A tryptophan on a helix of the target, an archaeal Lrp/AsnC family transcriptional regulator, lay at the center of the site covered by a 117-residue nanobody. All structures and outcomes here were computed, not measured, and real binding may differ.

Target sequence: MDEKDQIIIEAMMKNGRISKMELARILGITEAAVRKRIAKLEEKGIILGYKAVIDYKAAGFLASITGIDVDPEKLWYVVEKLRDFDEIKSIWLTTGDHTIMTEILTKRTEELLKVHKEIEKIDGVRRVCPAIIISTLKF

Starting nanobody: QWQLVESGGGLVQAGGSLRLSCTASGFTVSANIMGWYRQTAGNEREWVAFIIRGGEIFYADSVKGRFTISRDNAKNTVYLQMNSLKPEDTAVYYCAAMHINEPGMSWGQGTPVTVSS

This is the structural model for those sequences.
Amino acid sequence: MDEKDQIIIEAMMKNGRISKMELARILGITEAAVRKRIAKLEEKGIILGYKAVIDYKAAGFLASITGIDVDPEKLWYVVEKLRDFDEIKSIWLTTGDHTIMTEILTKRTEELLKVHKEIEKIDGVRRVCPAIIISTLKF
Amino acid sequence: QWQLVESGGGLVQAGGSLRLSCTASGFTVSANIMGWYRQTAGNEREWVAFIIRGGEIFYADSVKGRFTISRDNAKNTVYLQMNSLKPEDTAVYYCAAMHINEPGMSWGQGTPVTVSS
């Protein structure tokens, strides 16, 4: 990954809708060269994908950042089960007190409580630690 | 379009070694979470080893110190080196990929491993 690739990544982190033409102008290269660079970054798994950043409350959702503590022997079993929940929009492996961090969206409080209880029942889950998102103050 | 092809399974004496290979097509192994599972008759598949995009490796306790997962990005292939094999390691071994934007897993067809006492 070279300096031009780094510039592309930083620009896209600020504006995911930046055009290939604008990137080409910034870098002093062709739009085709920009497209090729982006395709390689995607192929290498440096760019994982594209999603909108949403104010969940304004969009009618209830959202939680939920930490999950797991038995080490059950780690990938738990990950597999978590990936089956439509309500879980993101899953990260992390250091610190929690092994897994998740982003969970539902429309109602009852649904969110049910999802958390279902996660607690997964073999290998030791603790579920929800943190309800009140507001997005920077993204 | 995504495909995983395992090879290297077979019959081996207890204490012996085998090297399993898994070649991917349609996606890049280094850009995905790659792993090995195994399944004995009448049981669910259980994970054995995983390697994540950043290269960090995870092993089930039952295989730590005996099995080594690795990948060769140039060949788009993941390996499982299995040493000091025990009869309890007898299973069908499956290569698996977790794709970041897909809810399911990609699976190979499986390669049988039999460890005789």

Numbering is sequential along each chain, without an antibody scheme. That tryptophan, target Trp76, initially met binder Ile33, Trp47, Phe50, Ile52, Phe58 and Met98. Each design was made from and compared with the baseline, the best binder up to that point.

## Design 1: Ile33Thr/Arg53Lys

Ile33Thr/Arg53Lys replaced a CDR1 residue resting on target Trp76 and a CDR2 residue resting on target Leu48. Put simply, the binder was predicted to stick about as tightly as before. Thr33 still met Trp76, while Lys53 hydrogen-bonded to the backbone of target Gly45, perhaps an even trade for the Leu48 contact. Neither substitution was kept.

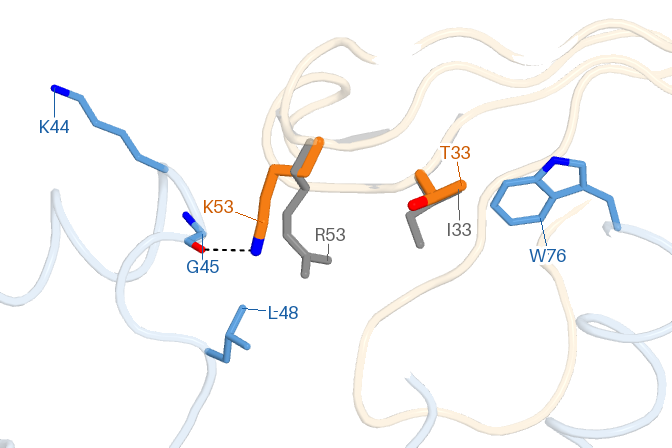
Arg53Lys and Ile33Thr, with old side chains in gray, new ones in orange, and target Lys44, Gly45, Leu48 and Trp76 in blue. The close-ups each come from a single predicted structure, whose polar contacts are dashed; the text follows the consensus of the predictions, so the two can differ.

## Design 2: Phe50Met/Pro103Tyr

Binder Phe50 in CDR2 lay against target Trp76, and Pro103 in CDR3 grazed target Arg83. Following Phe50Met/Pro103Tyr, the modelled complex was less stable, and the pair was dropped. Met50 still reached Trp76 and Tyr103 only brushed target Arg83 and Asp86, but binder Trp47 lost its hydrogen bond to the target Glu73 backbone. Either substitution could have shifted the fit.

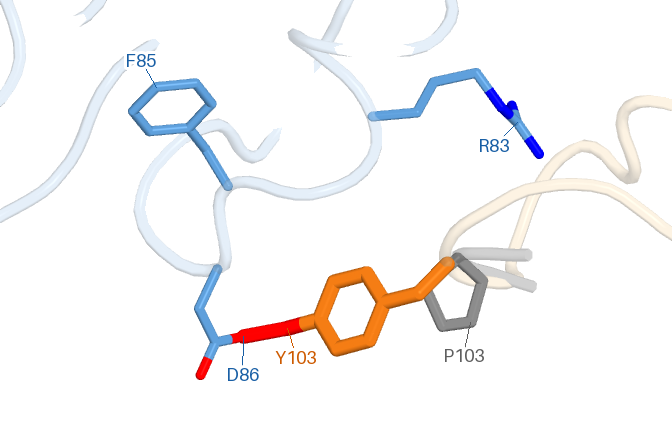
Pro103Tyr beside target Arg83, Phe85 and Asp86.

## Design 3: Phe50Glu/Met98Glu

Phe50Glu/Met98Glu changed two binder residues touching target Trp76, of which Met98 also contacted Val79 and Arg83. Assessed against the target, the variant showed a large predicted loss in affinity and was discarded. It could not be placed reliably on the target, plausibly because burying carboxylates in a hydrophobic patch strips them of water with little compensation.

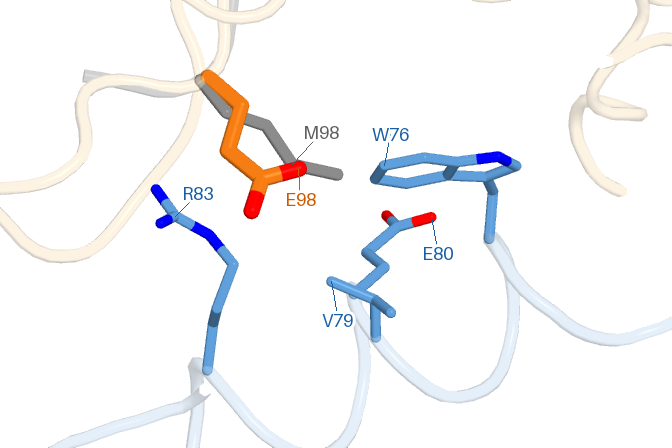
Met98Glu laid onto the earlier design's pose, with target Trp76, Val79, Glu80 and Arg83.

## Design 4: Ala31Pro

Ala31 in CDR1 sat against target Lys44. For the binder carrying Ala31Pro, predicted association was disfavored relative to the baseline, so alanine stayed. Pro31 kept the Lys44 contact, and a close approach of like charges between binder Asp61 and target Glu73 disappeared. These contacts did not explain the loss.

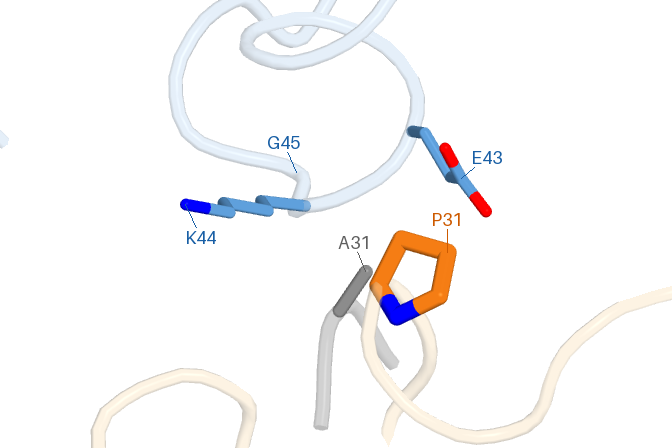
Ala31Pro near target Glu43, Lys44 and Gly45.

## Design 5: Ile100Leu/Glu102Val

In CDR3, Ile100 skimmed target Leu48, and the Glu102 backbone hydrogen-bonded to target Arg83. The Ile100Leu/Glu102Val mutant was expected to bind much as the baseline did and was not retained. Leu100 settled more fully against Leu48, and Val102 preserved the bond to Arg83. A bond made through the backbone probably depended little on the side chain.

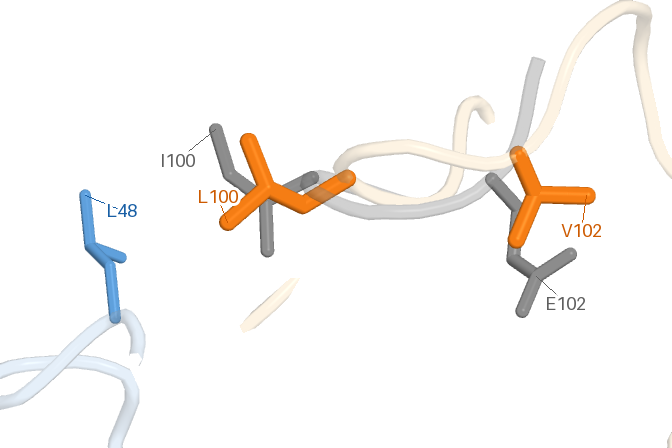
Ile100Leu and Glu102Val with target Leu48.

## Design 6: Ser30Ile/Phe58Trp

Ser30 in CDR1 had no lasting target contact, whereas Phe58 in CDR2 touched target Leu75, Trp76 and Leu93. Relative to the baseline, Ser30Ile/Phe58Trp raised predicted affinity, and both substitutions were carried forward. Trp58 covered the same hydrophobic patch. Ile30 took over from binder Ala31 against target Lys44, and binder Thr28 gained a hydrogen bond to the target Glu43 backbone. Added nonpolar surface at either position may have helped.

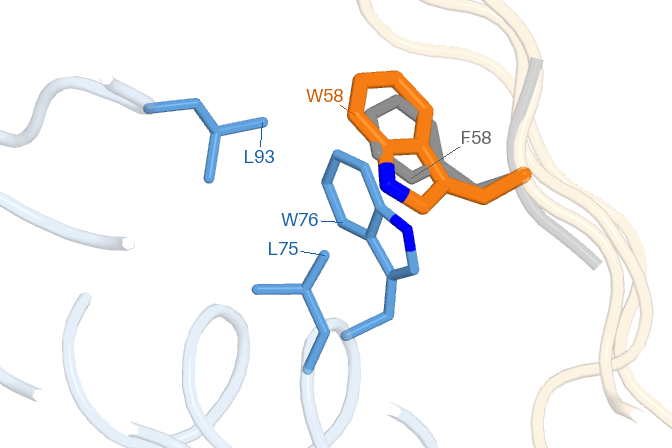
Phe58Trp with target Leu75, Trp76 and Leu93.

## Design 7: Phe50Gly/Gly104Tyr

Phe50Gly/Gly104Tyr removed a ring from beside target Trp76 and added one at a CDR3 glycine whose backbone bonded to target Arg83. In short, the binder was predicted to stick far less tightly, and the baseline stood. Gly50 no longer held Trp76, and Tyr104 scarcely reached Arg83. Binder Trp47 and Asp61 also lost hydrogen bonds to target Glu73. A cavity at position 50, a distorted CDR3, or both could have been responsible.

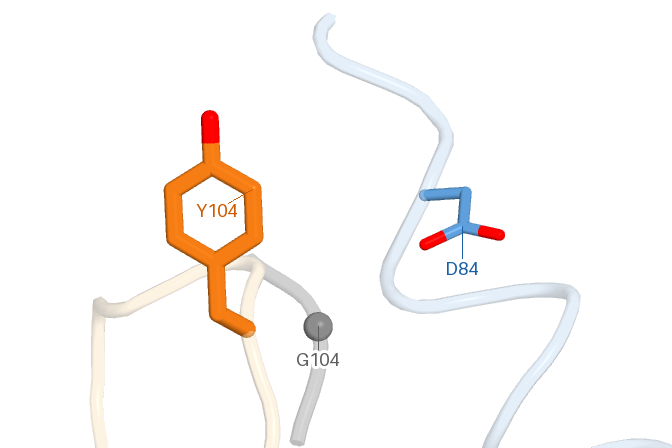
Gly104Tyr with target Asp84.

## Design 8: Phe50Val/Ile52Leu

Binder Phe50 and Ile52 both leaned on target Trp76. Following Phe50Val/Ile52Leu, the computed complex was more stable and became the baseline. Both new side chains retained the Trp76 contact. Binder Glu44, in the framework, gained packing and a hydrogen bond with target Tyr77, and binder Asn101 bonded to the target Leu48 backbone. In exchange, binder Ile33 left Trp76, and binder Tyr37 and Asp61 lost hydrogen bonds to target Glu80 and Glu73, respectively. Such scattered changes suggested that the aliphatic pair let the nanobody reseat around the tryptophan.

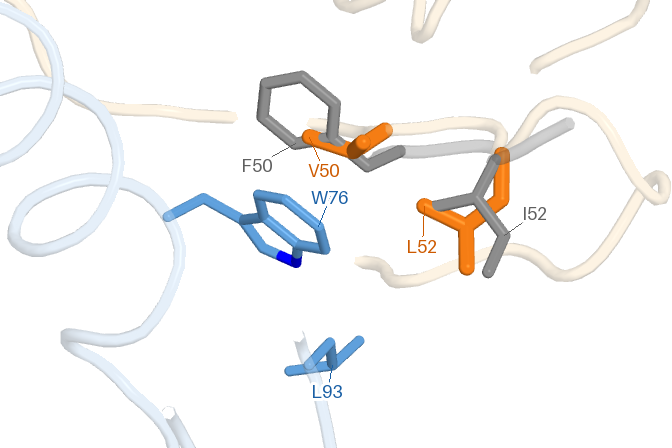
Ile52Leu and Phe50Val with target Trp76 and Leu93.

## Design 9: Leu52His/Met98Tyr

Leu52His/Met98Tyr introduced rings at two binder positions bordering target Trp76, the second also touching Val79 and Arg83. The computed result for this variant was a loss in affinity, and it was set aside. Tyr98 kept the partners of methionine, but His52 made no consistent contact, and binder Trp58 lost target Leu75. New packing by binder Ile33, Tyr37 and Arg53 evidently did not compensate. The polarity of histidine or the bulk of tyrosine may have disturbed the hydrophobic cluster.

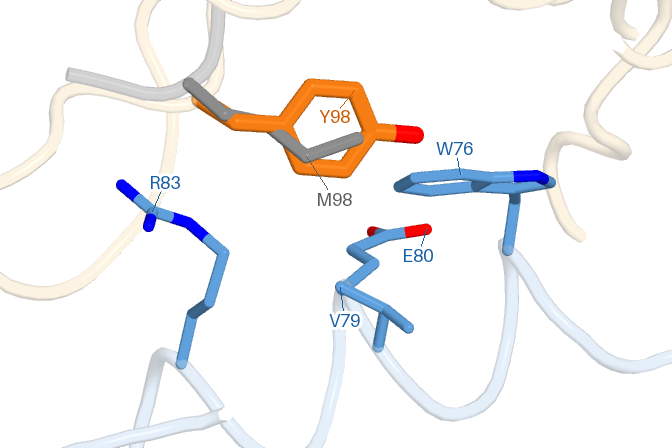
Met98Tyr among target Trp76, Val79, Glu80 and Arg83.

## Design 10: Trp58Tyr

Binder Trp58 spanned target Leu75, Trp76 and Leu93. For the binder carrying Trp58Tyr, modelled association was on par with the baseline, which remained in place. Tyr58 reached the same residues, suggesting that a single aromatic ring covered this patch adequately.

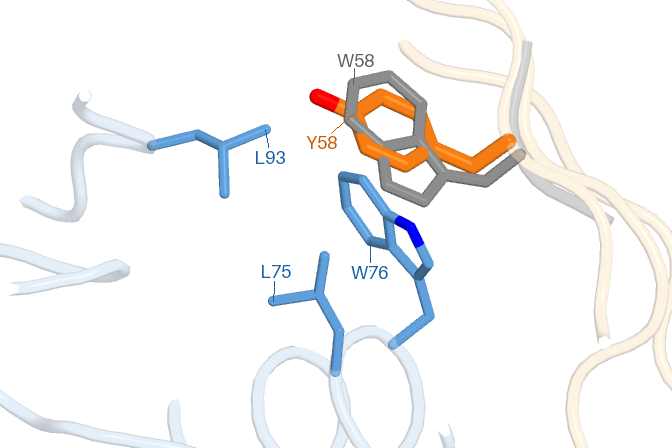
Trp58Tyr beside target Leu75, Trp76 and Leu93.

## Design 11: Trp58Phe

Trp58Phe restored the starting residue where the binder's tryptophan met target Leu75, Trp76 and Leu93. The mutant was expected to bind about as avidly as the baseline, and Trp58 stayed. Phe58 held the same contacts, although binder Asp61 came near the like-charged target Glu73. This tolerance hinted that Ile30 had contributed to the gain in design 6, though the surrounding sequence had since changed.

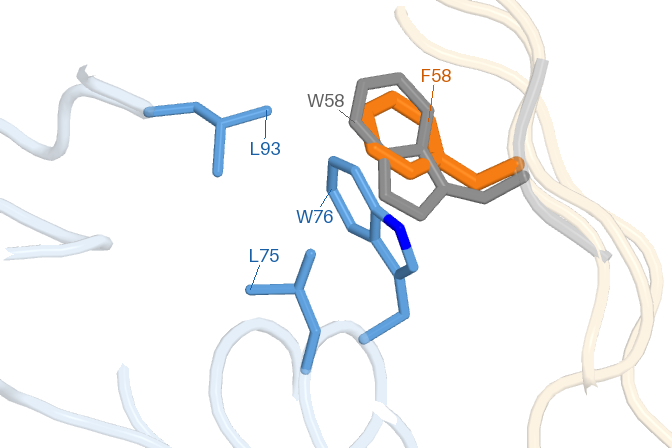
Trp58Phe beside target Leu75, Trp76 and Leu93.

## Design 12: Pro103Gln/Gly104Arg

Binder Pro103 lightly touched target Arg83 and Asp86, while the Gly104 backbone hydrogen-bonded with Arg83, including its main chain. Against the baseline, Pro103Gln/Gly104Arg sharply lowered predicted affinity and was rejected. No dependable binding geometry emerged. An arginine at position 104 might have crowded the close backbone approach or been repelled by Arg83, but its effect was not separated from that of Gln103.

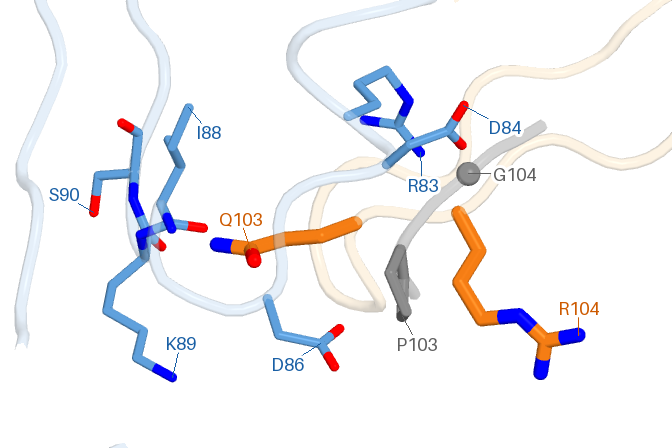
Pro103Gln and Gly104Arg laid onto the earlier design's pose, with target Arg83, Asp84, Asp86, Ile88, Lys89 and Ser90.

## Design 13: His99Tyr/Gly104Asp

His99Tyr/Gly104Asp altered two CDR3 residues whose backbones bonded to target Arg83. Put simply, the binder was predicted to hold the target less tightly, and neither substitution was kept. Tyr99 preserved its bond, but Asp104 made only glancing contact with Arg83 despite their opposite charges. Binder Glu44 lost target Tyr77, and binder Asn101 lost its bond to target Leu48. Backbone geometry at position 104 seemed to matter more than charge, although Tyr99 may have contributed.

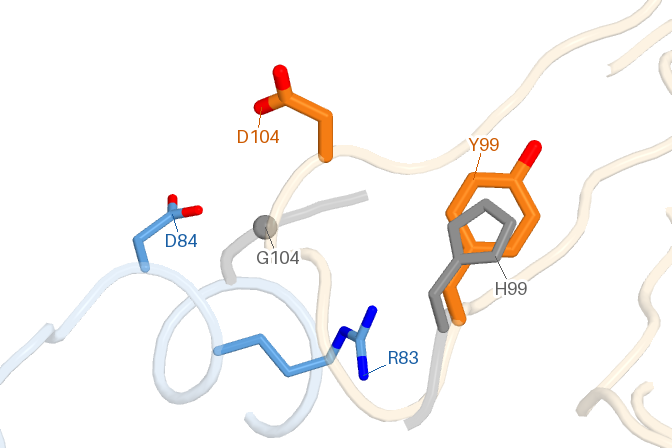
Gly104Asp and His99Tyr near target Arg83 and Asp84.

## Design 14: Ile100Pro

In the baseline, binder Ile100 rested on target Leu48. Following Ile100Pro, the complex was predicted to be more stable, and the substitution was adopted. Pro100 also rested on Leu48, so contacts alone did not account for the gain. Proline restricts backbone rotation and may have held CDR3 nearer its bound shape, which the leucine in design 5 would not have done.

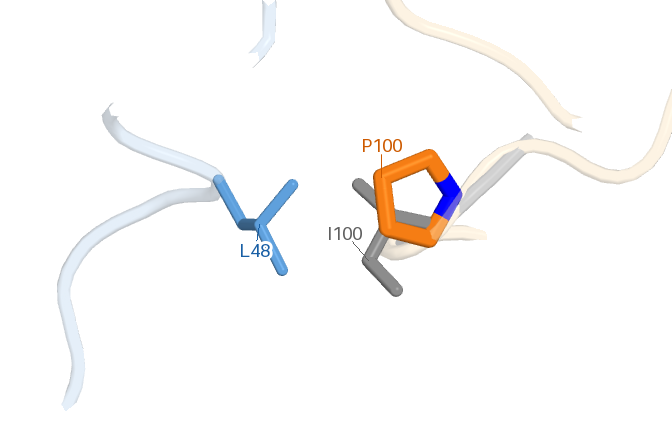
Ile100Pro with target Leu48.

## Design 15: Thr28Lys/Pro103Thr

Thr28 in CDR1 hydrogen-bonded to the target Glu43 backbone, and binder Pro103 grazed target Arg83 and Asp86. Variant Thr28Lys/Pro103Thr, modelled against the target, showed essentially no change in affinity and was not adopted. Lys28 packed against Glu43 and formed a salt bridge with it, while Thr103 met target Asp84 and hydrogen-bonded to Asp86. These polar contacts may have done little more than replace interactions with water.

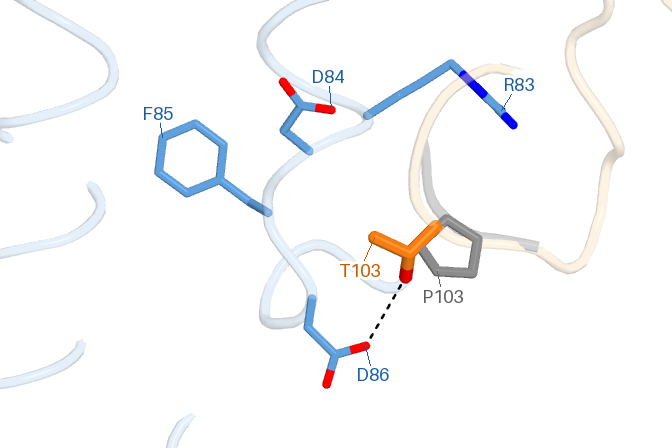
Pro103Thr with target Arg83, Asp84, Phe85 and Asp86.

## Design 16: Thr28Lys

Thr28Lys alone replaced the threonine bonded to the target Glu43 backbone. For this binder, predicted association was level with the baseline, so Thr28 remained. The salt bridge to Glu43 formed again, while binder Asn101 lost its bond to target Leu48. The new ion pair apparently only offset what was given up, and comparison with design 15 implied that Pro103Thr was also roughly neutral.

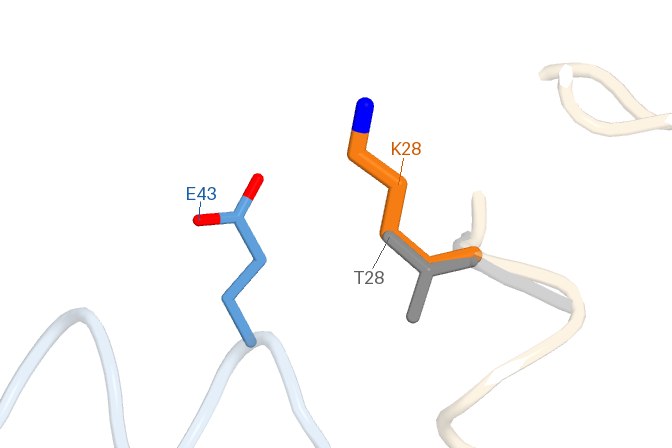
Thr28Lys with target Glu43.

## Design 17: Val50Phe/Trp58Phe

Binder Val50 touched target Trp76, and Trp58 touched target Leu75, Trp76 and Leu93. The Val50Phe/Trp58Phe mutant was expected to bind far less avidly than the baseline and was discarded. Both phenylalanines kept the same partners, leaving no explanation in the contacts. Because Trp58Phe alone had been neutral in an earlier baseline, Phe50 was the likelier cause, perhaps being too bulky once Leu52 was present.

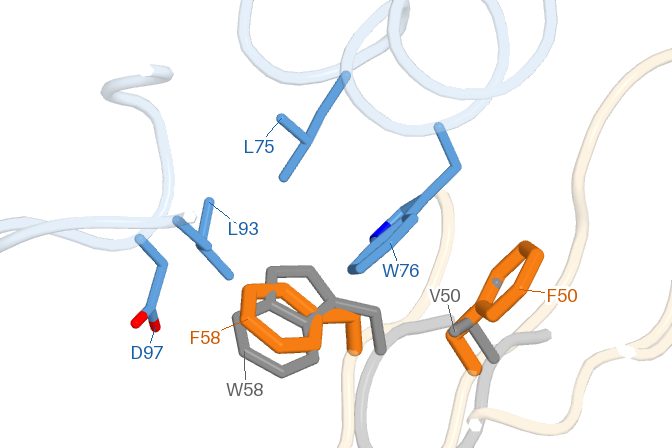
Trp58Phe and Val50Phe with target Leu75, Trp76, Leu93 and Asp97.

## The resulting binder

The best design overall was design 14, carrying Ser30Ile/Phe50Val/Ile52Leu/Phe58Trp/Ile100Pro. Its predicted binding was far better than that of the starting nanobody, and its interface was modelled with confidence.

Final sequence: QWQLVESGGGLVQAGGSLRLSCTASGFTVIANIMGWYRQTAGNEREWVAVILRGGEIWYADSVKGRFTISRDNAKNTVYLQMNSLKPEDTAVYYCAAMHPNEPGMSWGQGTPVTVSS

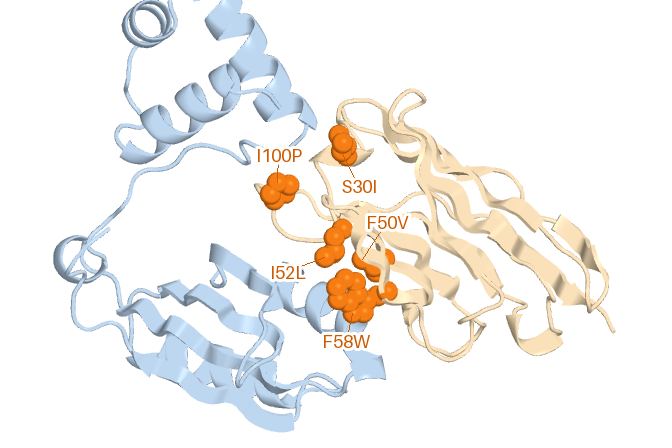
The whole final complex, with the target in pale blue, the binder in pale orange, and side chains that differ from the start as orange spheres.

## What the predictions favored

The predictions favored a hydrophobic cradle for target Trp76, built from binder Trp47, Val50, Leu52, Trp58 and Met98. Valine at 50 with leucine at 52 was the best pairing tried, while tryptophan, tyrosine and phenylalanine served about equally at 58. In CDR3, they favored proline at 100 against target Leu48 and glycine at 104, with the backbones of residues 99, 102 and 104 bonding to target Arg83. Around this core, binder Thr28 and the nonpolar Ile30 met target Glu43 and Lys44, binder Glu44 engaged target Tyr77 and Lys81, and binder Met105 and Trp107 lay against target Glu80.

The predictions disfavored proline at binder position 31 and every design that replaced Gly104 or Met98. They also disfavored designs with histidine at 52, or with glycine, glutamate, methionine or a restored phenylalanine at 50. Except for Ala31Pro, these cautions came from paired substitutions, so individual blame remained uncertain. New polar contacts at positions 28 and 103 brought no predicted benefit, suggesting that close nonpolar fit and CDR3 backbone shape mattered more on this target.